Side-chain edits in a minibinder against a DUF4442 protein

A site that mixes greasy side chains with exposed backbone and positive charge poses a chemical problem: a binder must cover the nonpolar surface without stranding polar groups away from water. The target, a DUF4442 domain-containing protein from Alphaproteobacteria, presented such a site, formed by its methionine-rich N-terminal helix, a largely nonpolar stretch around a proline, and a basic C-terminal tail. All structures and binding effects here were computed rather than measured, and may be mistaken.

Target sequence: MVYDMIRQQMVGSLPFVRHCGIDLVSIGDGTAEARVTDRAEVKNHIGTPHAGVIFTLAETASGGAMAGAMAPVLASIRPVAAQATIQYLTVAKGDLRAVARTGRSGADLRAELESSGKVRFPVEVEILDGADQAVSKMVVEWYVSPKRS

Starting minibinder: GNYVLYDLDEVRALAAQAPLSPAARRAVATKLLLLLFGIEDQINGVAASDMSEEEKKEAEKALNANSEAIKGLWNANVKDFFGYDEDDEDEYQ

Structure prediction before any mutation:
Amino acid sequence: MVYDMIRQQMVGSLPFVRHCGIDLVSIGDGTAEARVTDRAEVKNHIGTPHAGVIFTLAETASGGAMAGAMAPVLASIRPVAAQATIQYLTVAKGDLRAVARTGRSGADLRAELESSGKVRFPVEVEILDGADQAVSKMVVEWYVSPKRS
Amino acid sequence: GNYVLYDLDEVRALAAQAPLSPAARRAVATKLLLLLFGIEDQINGVAASDMSEEEKKEAEKALNANSEAIKGLWNANVKDFFGYDEDDEDEYQ
Repeated sequence: MVYDMIRQQMVGSLPFVRHCGIDLVSIGDGTAEARVTDRAEVKNHIGTPHAGVIFTLAETASGGAMAGAMAPVLASIRPVAAQATIQYLTVAKGDLRAVARTGRSGADLRAELESSGKVRFPVEVEILDGADQAVSKMVVEWYVSPKRS
Repeated sequence: GNYVLYDLDEVRALAAQAPLSPAARRAVATKLLLLLFGIEDQINGVAASDMSEEEKKEAEKALNANSEAIKGLWNANVKDFFGYDEDDEDEYQ
């Protein structure tokens, strides 16, 4: 219920993600999944998904996982993706999905945010093909602080 | 079993004031999100409880009505908080 409301509002604010044909399909407590359908607009000159689209897919899922972890205070924080590192492991084929996890619970992260005034944490993302084989992996370092009053 | 319906009069009174500052809008949004999580937790607790099926249906109906009222306040007062943040722009001026 609440996670789906957050998911819908995120999708509404990401025109580039929608242009790529990327769907953010679920958000949970420190988790998210995004998907992209195999189509001509996301392919490179050799007919496989463009590396930039794979990056965008994973980044989108990472943002969903962060938003899910921060859901109760999402309106009051300023999140920044401070660093992202991606590994392209195999040639990607067909439809892809990115599955993101914070590892630590949202409650643990929010407690640190409240006590320390900020929190920095990794979000790990696997990018999977239709056979559930990891074709890429990404880690995004999120830095979260309160919005200025 | 017990469940609690949230009184929304304080939020309605805040929302009735002429346009809310960006900080006031964020406070209202945060409050409404916390109330929605509280309702979801109670719905799950009712479903897992030893209440009779008739008691569960009544509790769920009341909690869902409370949730819809909260969502109504959200839609009326917190439209697009994931979009462009006016506070960031104001800080530059």

The binder met the target with its second and third helices and the long loop after them. Each mutant was made from the working design, the best sequence up to that point, and compared with it.

The first mutant, Leu33Ala + Phe82Leu, ranked lower and was dropped. Binder Phe82, in the loop, had rested against target Gln9, Met10 and Leu74, while Leu33 in helix 2 only grazed the site. The mutant could not be placed on the target with confidence, so its contacts were unknown. Both edits removed nonpolar bulk, a plausible cause, but neither could be blamed individually.

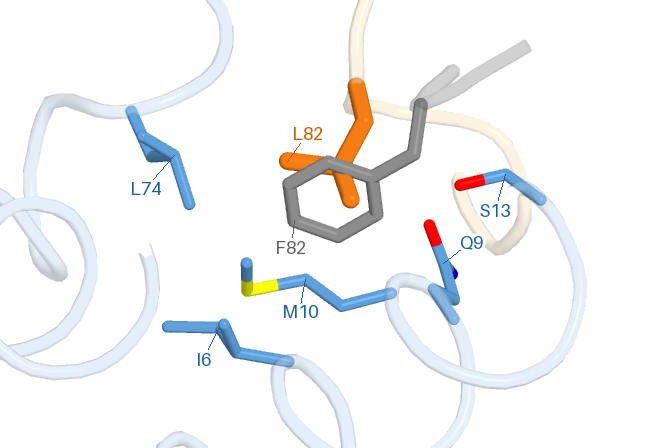
Phe82Leu is shown with target Ile6, Gln9, Met10, Ser13 and Leu74, with the old side chain gray, the new one orange and target residues blue. Here and below, any dashes link polar atoms that lie close in one sampled model; the text counts only contacts that most of the models share.

Ser67Phe, in helix 3, greatly improved predicted binding and entered the working design. The serine had scarcely reached target Met1, whereas the ring lay against both Met1 and Val2. Binder Ile43 also gained contact with Met1, and binder Glu40 formed hydrogen bonds to the backbone of both target residues. The larger side chain probably covered exposed nonpolar surface and steadied the target's N-terminus for polar pairing.

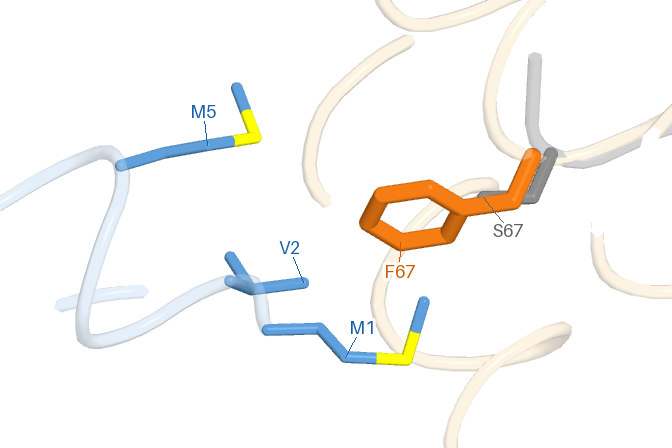
Ser67Phe is shown beside target Met1, Val2 and Met5.

Tyr92Asp left predicted binding essentially unchanged and was not kept. Near the end of the binder's loop, the tyrosine had no lasting partner, and the aspartate only brushed target Arg148 and Ser149. Binder Ala23 meanwhile lost contact with Ser149. Merely bringing an acid near an arginine seemed to offer little.

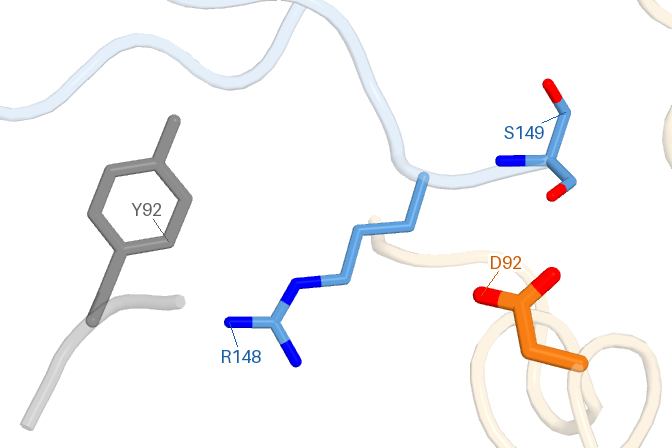
Tyr92Asp is shown near target Arg148 and Ser149, with the old binder laid onto the new pose.

With Ala29Leu + Leu34Gln, computed binding went up, and both helix 2 edits were carried forward. Leu29 settled against target Ala75, which alanine had hardly reached. Gln34 lightly touched target Pro72 and Val73, where leucine had skimmed Pro72 alone, and binder Val78 gained contact with target Gln9. Fuller packing may have helped, as may a polar group at a lightly covered position.

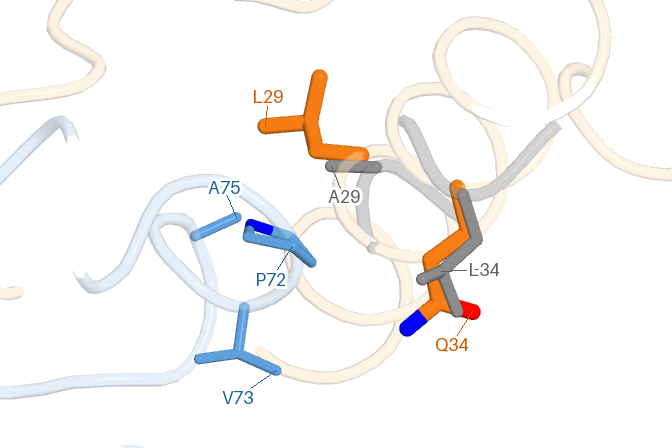
Leu34Gln + Ala29Leu is shown with target Pro72, Val73 and Ala75.

Arg26Leu + Asp85Tyr was predicted to be severely damaging and was discarded. Binder Arg26, in helix 2, had lain along target Ala75 and Lys147 and hydrogen-bonded to the backbone of Arg148. Leucine relieved the like-charge pairing with Lys147 but touched only that residue. The hydrogen bond from binder Thr30 to target Ser76 also disappeared. Loop position 85 had no stable contact before or after, so suspicion fell on losing the arginine.

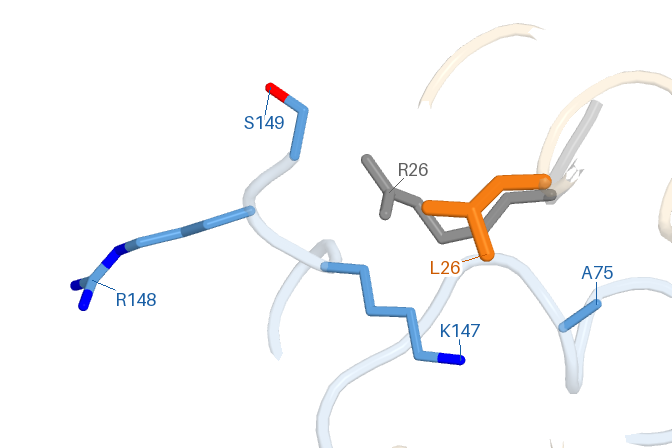
Arg26Leu is shown with target Ala75, Lys147, Arg148 and Ser149.

Arg26Thr alone ranked lower, so arginine stayed. The short threonine touched target Ser76 but did not reach the tail. Again the bond to the target's Arg148 backbone was lost, along with binder Thr30's bond to Ser76. This single edit suggested that arginine's reach and hydrogen bonding outweighed any repulsion from target Lys147.

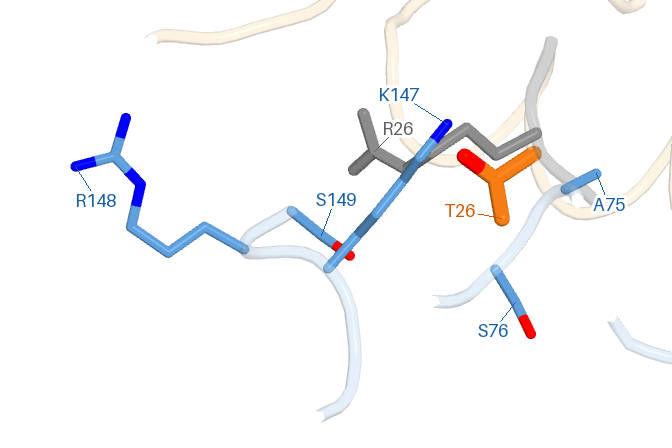
Arg26Thr is shown with target Ala75, Ser76, Lys147, Arg148 and Ser149.

Computed binding went down sharply for Phe37Glu + Glu89Leu, and neither edit was retained. In helix 2, binder Phe37 had covered target Val2, Tyr3, Ala71 and Pro72, and glutamate kept only Val2 and Pro72. Loop position 89 had no steady partner in either form. The likeliest cost was stripping water from a carboxylate to set it against a nonpolar patch.

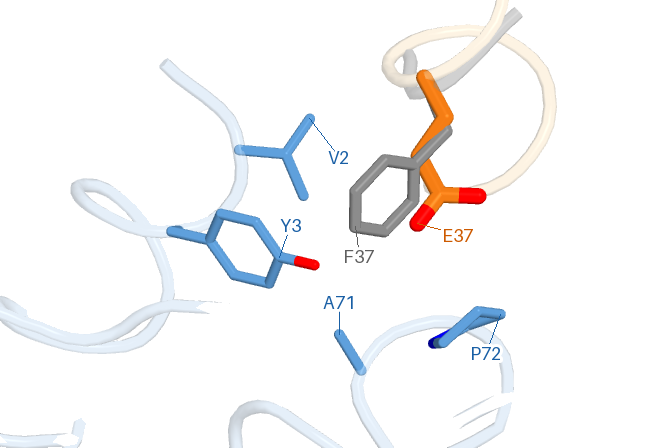
Phe37Glu is shown against target Val2, Tyr3, Ala71 and Pro72.

Phe37Leu + Phe81Leu was expected to enhance affinity and became the working design. Binder Leu37 gave up target Tyr3 but held Val2, Ala71 and Pro72, while Leu81 in the loop preserved the ring's contacts with target Gln9, Leu74 and Ala75. Binder Phe82 now reached target Ala67, although some packing was lost elsewhere, including binder Leu29 on Ala75. The smaller side chains may have allowed a closer fit while keeping the surface nonpolar, but their contributions could not be separated.

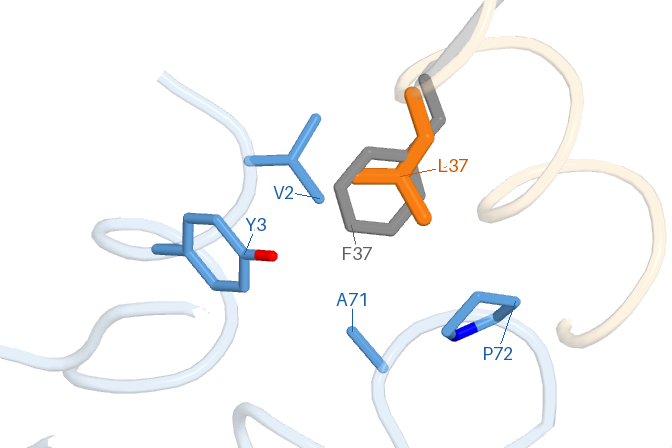
Phe37Leu is shown against target Val2, Tyr3, Ala71 and Pro72.

Asn64Met + Asp88Glu was predicted to be tolerated, with no clear gain, and was set aside. In helix 3, Met64 leaned on target Met1, which asparagine had only grazed, but binder Ile43 lost its hold on that same residue. In the loop, Glu88 just reached target Arg78 and Lys147, where aspartate had made no lasting contact. One nonpolar contact had apparently been traded for another.

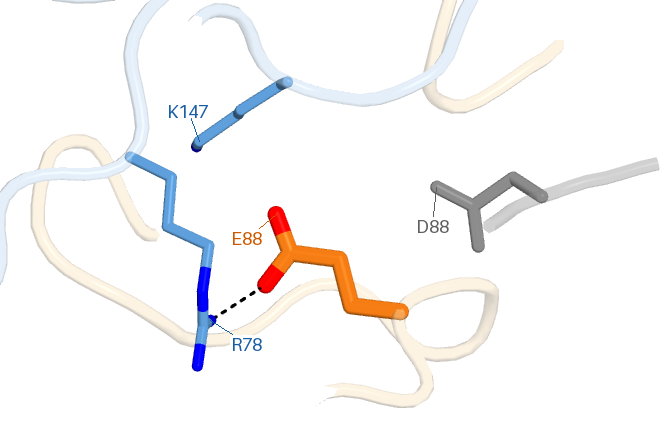
Asp88Glu is shown near target Arg78 and Lys147, with the old binder laid onto the new pose.

Thr30Ile + Tyr84Val ranked far lower and was rejected. Isoleucine in helix 2 still touched target Ser76 but lacked the hydroxyl that had bonded to it. Binder Gln34 also lost a hydrogen bond it had by then formed to the backbone of target Pro72, and loop residue 84 lost its faint contact with target Arg78. New nonpolar packing elsewhere seemingly could not make up for the missing polar bonds.

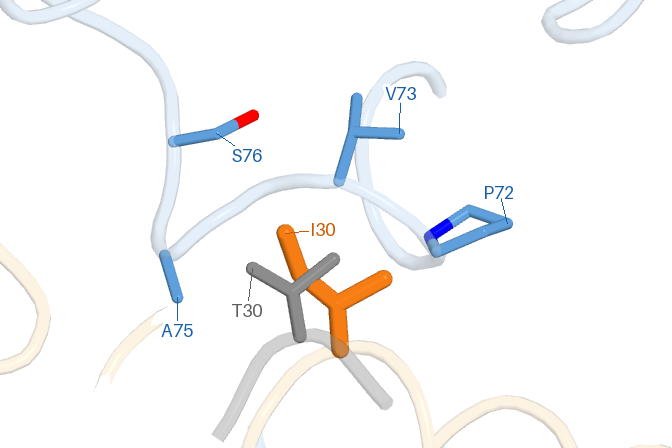
Thr30Ile is shown with target Pro72, Val73, Ala75 and Ser76.

Predicted binding was greatly reduced by Gln34Met + Leu36Phe, and the working design stood. Methionine stayed against target Pro72 but could not donate glutamine's hydrogen bond. Further along helix 2, Phe36 added target Val2 to leucine's contact with Met5, while binder Phe67 lost both. The missing bond, competition between the two rings, or both could have been responsible.

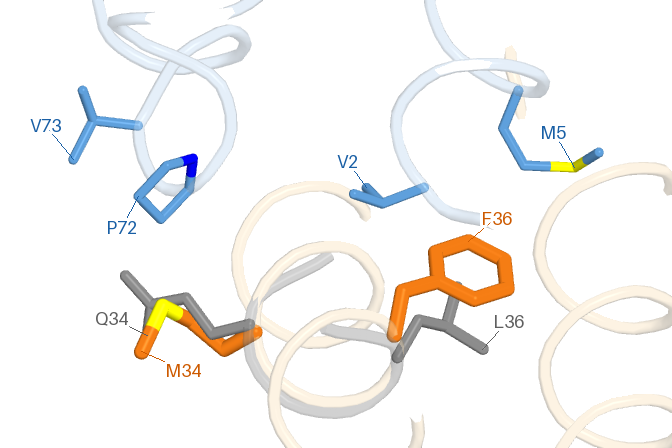
Leu36Phe + Gln34Met is shown with target Val2, Met5, Pro72 and Val73.

Asp80Asn + Asp88Glu was predicted to be advantageous, and both loop edits were kept. Unlike the shorter aspartate, Glu88 lay against target Lys147 and formed a salt bridge, and binder Asp87 gained a backbone hydrogen bond with target Arg148. Position 80 only skimmed Lys147 before and after. Because Asp88Glu had brought no gain alongside Asn64Met, its value seemed to depend on context. Neutralizing Asp80 perhaps left the lysine freer to pair with Glu88.

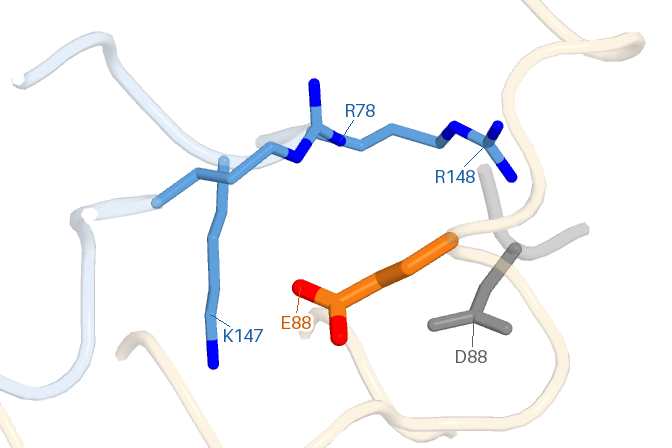
Asp88Glu is shown near target Arg78, Lys147 and Arg148, with the old binder laid onto the new pose.

Leu81Tyr + Phe82Trp was expected to reduce affinity substantially and was not adopted. In the loop, Tyr81 kept target Leu74 and Ala75 but lost Gln9, and Trp82 kept most of phenylalanine's partners but lost target Ala67. Binder Asp87's backbone bond to the tail also vanished. The bulkier, more polar rings probably fitted this patch poorly and shifted the loop.

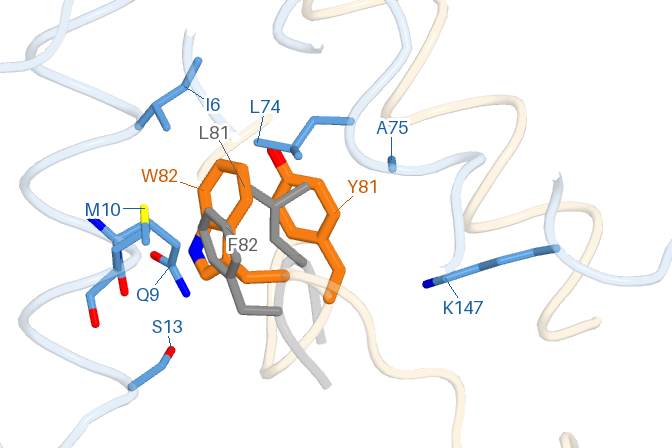
Phe82Trp + Leu81Tyr is shown with target residues including Ile6, Gln9, Met10, Leu74 and Ala75.

Gln93Lys ranked about level and was left out. Neither side chain at the binder's C-terminus made lasting contact with the target, which probably explained why the added charge mattered so little.

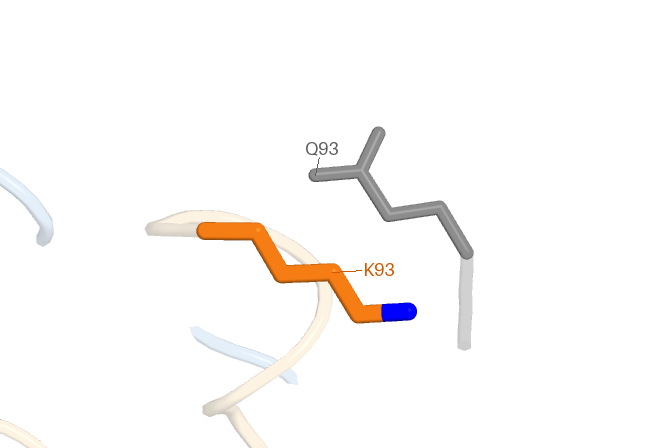
Gln93Lys is shown with the old binder laid onto the new pose and no target residue close enough to draw.

For Arg26Asp + Leu33Tyr, computed binding went down steeply, and both helix 2 edits were dropped. Asp26 formed a salt bridge with target Lys147 but gave up arginine's bond to the Arg148 backbone. Where leucine had made only glancing contact, Tyr33 pressed against target Val2, Ile6, Ala71 and Pro72 and bonded to the Val2 backbone, while binder Glu40 lost its own bond there. The attractive new contacts may have displaced more valuable ones, though the contacts alone did not explain so large a fall.

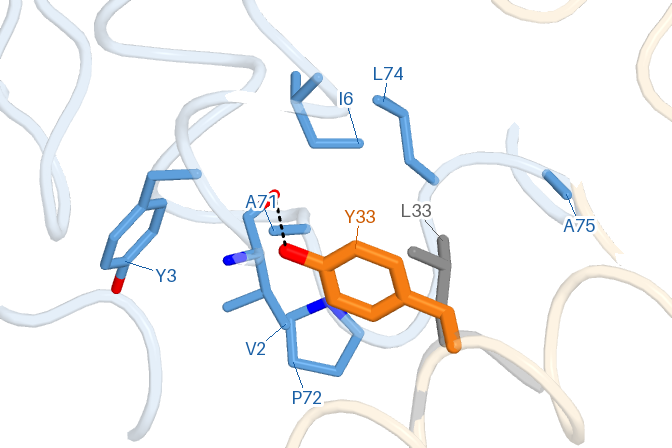
Leu33Tyr is shown with target residues including Val2, Ile6, Ala71 and Pro72.

The best design overall carried Ala29Leu + Leu34Gln + Phe37Leu + Ser67Phe + Asp80Asn + Phe81Leu + Asp88Glu. It ranked far higher than the start, and its interface was predicted with confidence.

Final sequence: GNYVLYDLDEVRALAAQAPLSPAARRAVLTKLLQLLLGIEDQINGVAASDMSEEEKKEAEKALNANFEAIKGLWNANVKNLFGYDEDEEDEYQ

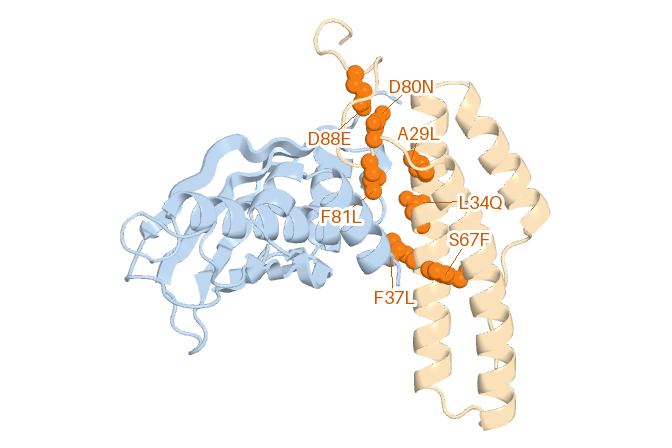
The whole final complex is shown with the target pale blue, the binder pale orange and the side chains that differ from the start as orange spheres.

The predictions favored a binder with a closely fitted nonpolar face. That meant phenylalanine at binder position 67, supported by Leu36, Ile43 and Trp74, over the target's N-terminal residues. It also meant leucines at binder positions 37 and 81, with phenylalanine at 82, against the target's first helix and the stretch around its Pro72.

Around that face, they favored specific polar partners: binder Arg26 for the target's Arg148 backbone, Thr30 for target Ser76, Gln34 for the target's Pro72 backbone, Glu40 for its N-terminal backbone, and Glu88, accompanied by Asn80, for target Lys147. The changes to avoid, most of them seen only in pairs, were a negative charge at binder position 37, larger rings at 36, 81 and 82, shrinking 33 and 82 together, and trading an established hydrogen bond for extra packing or a salt bridge.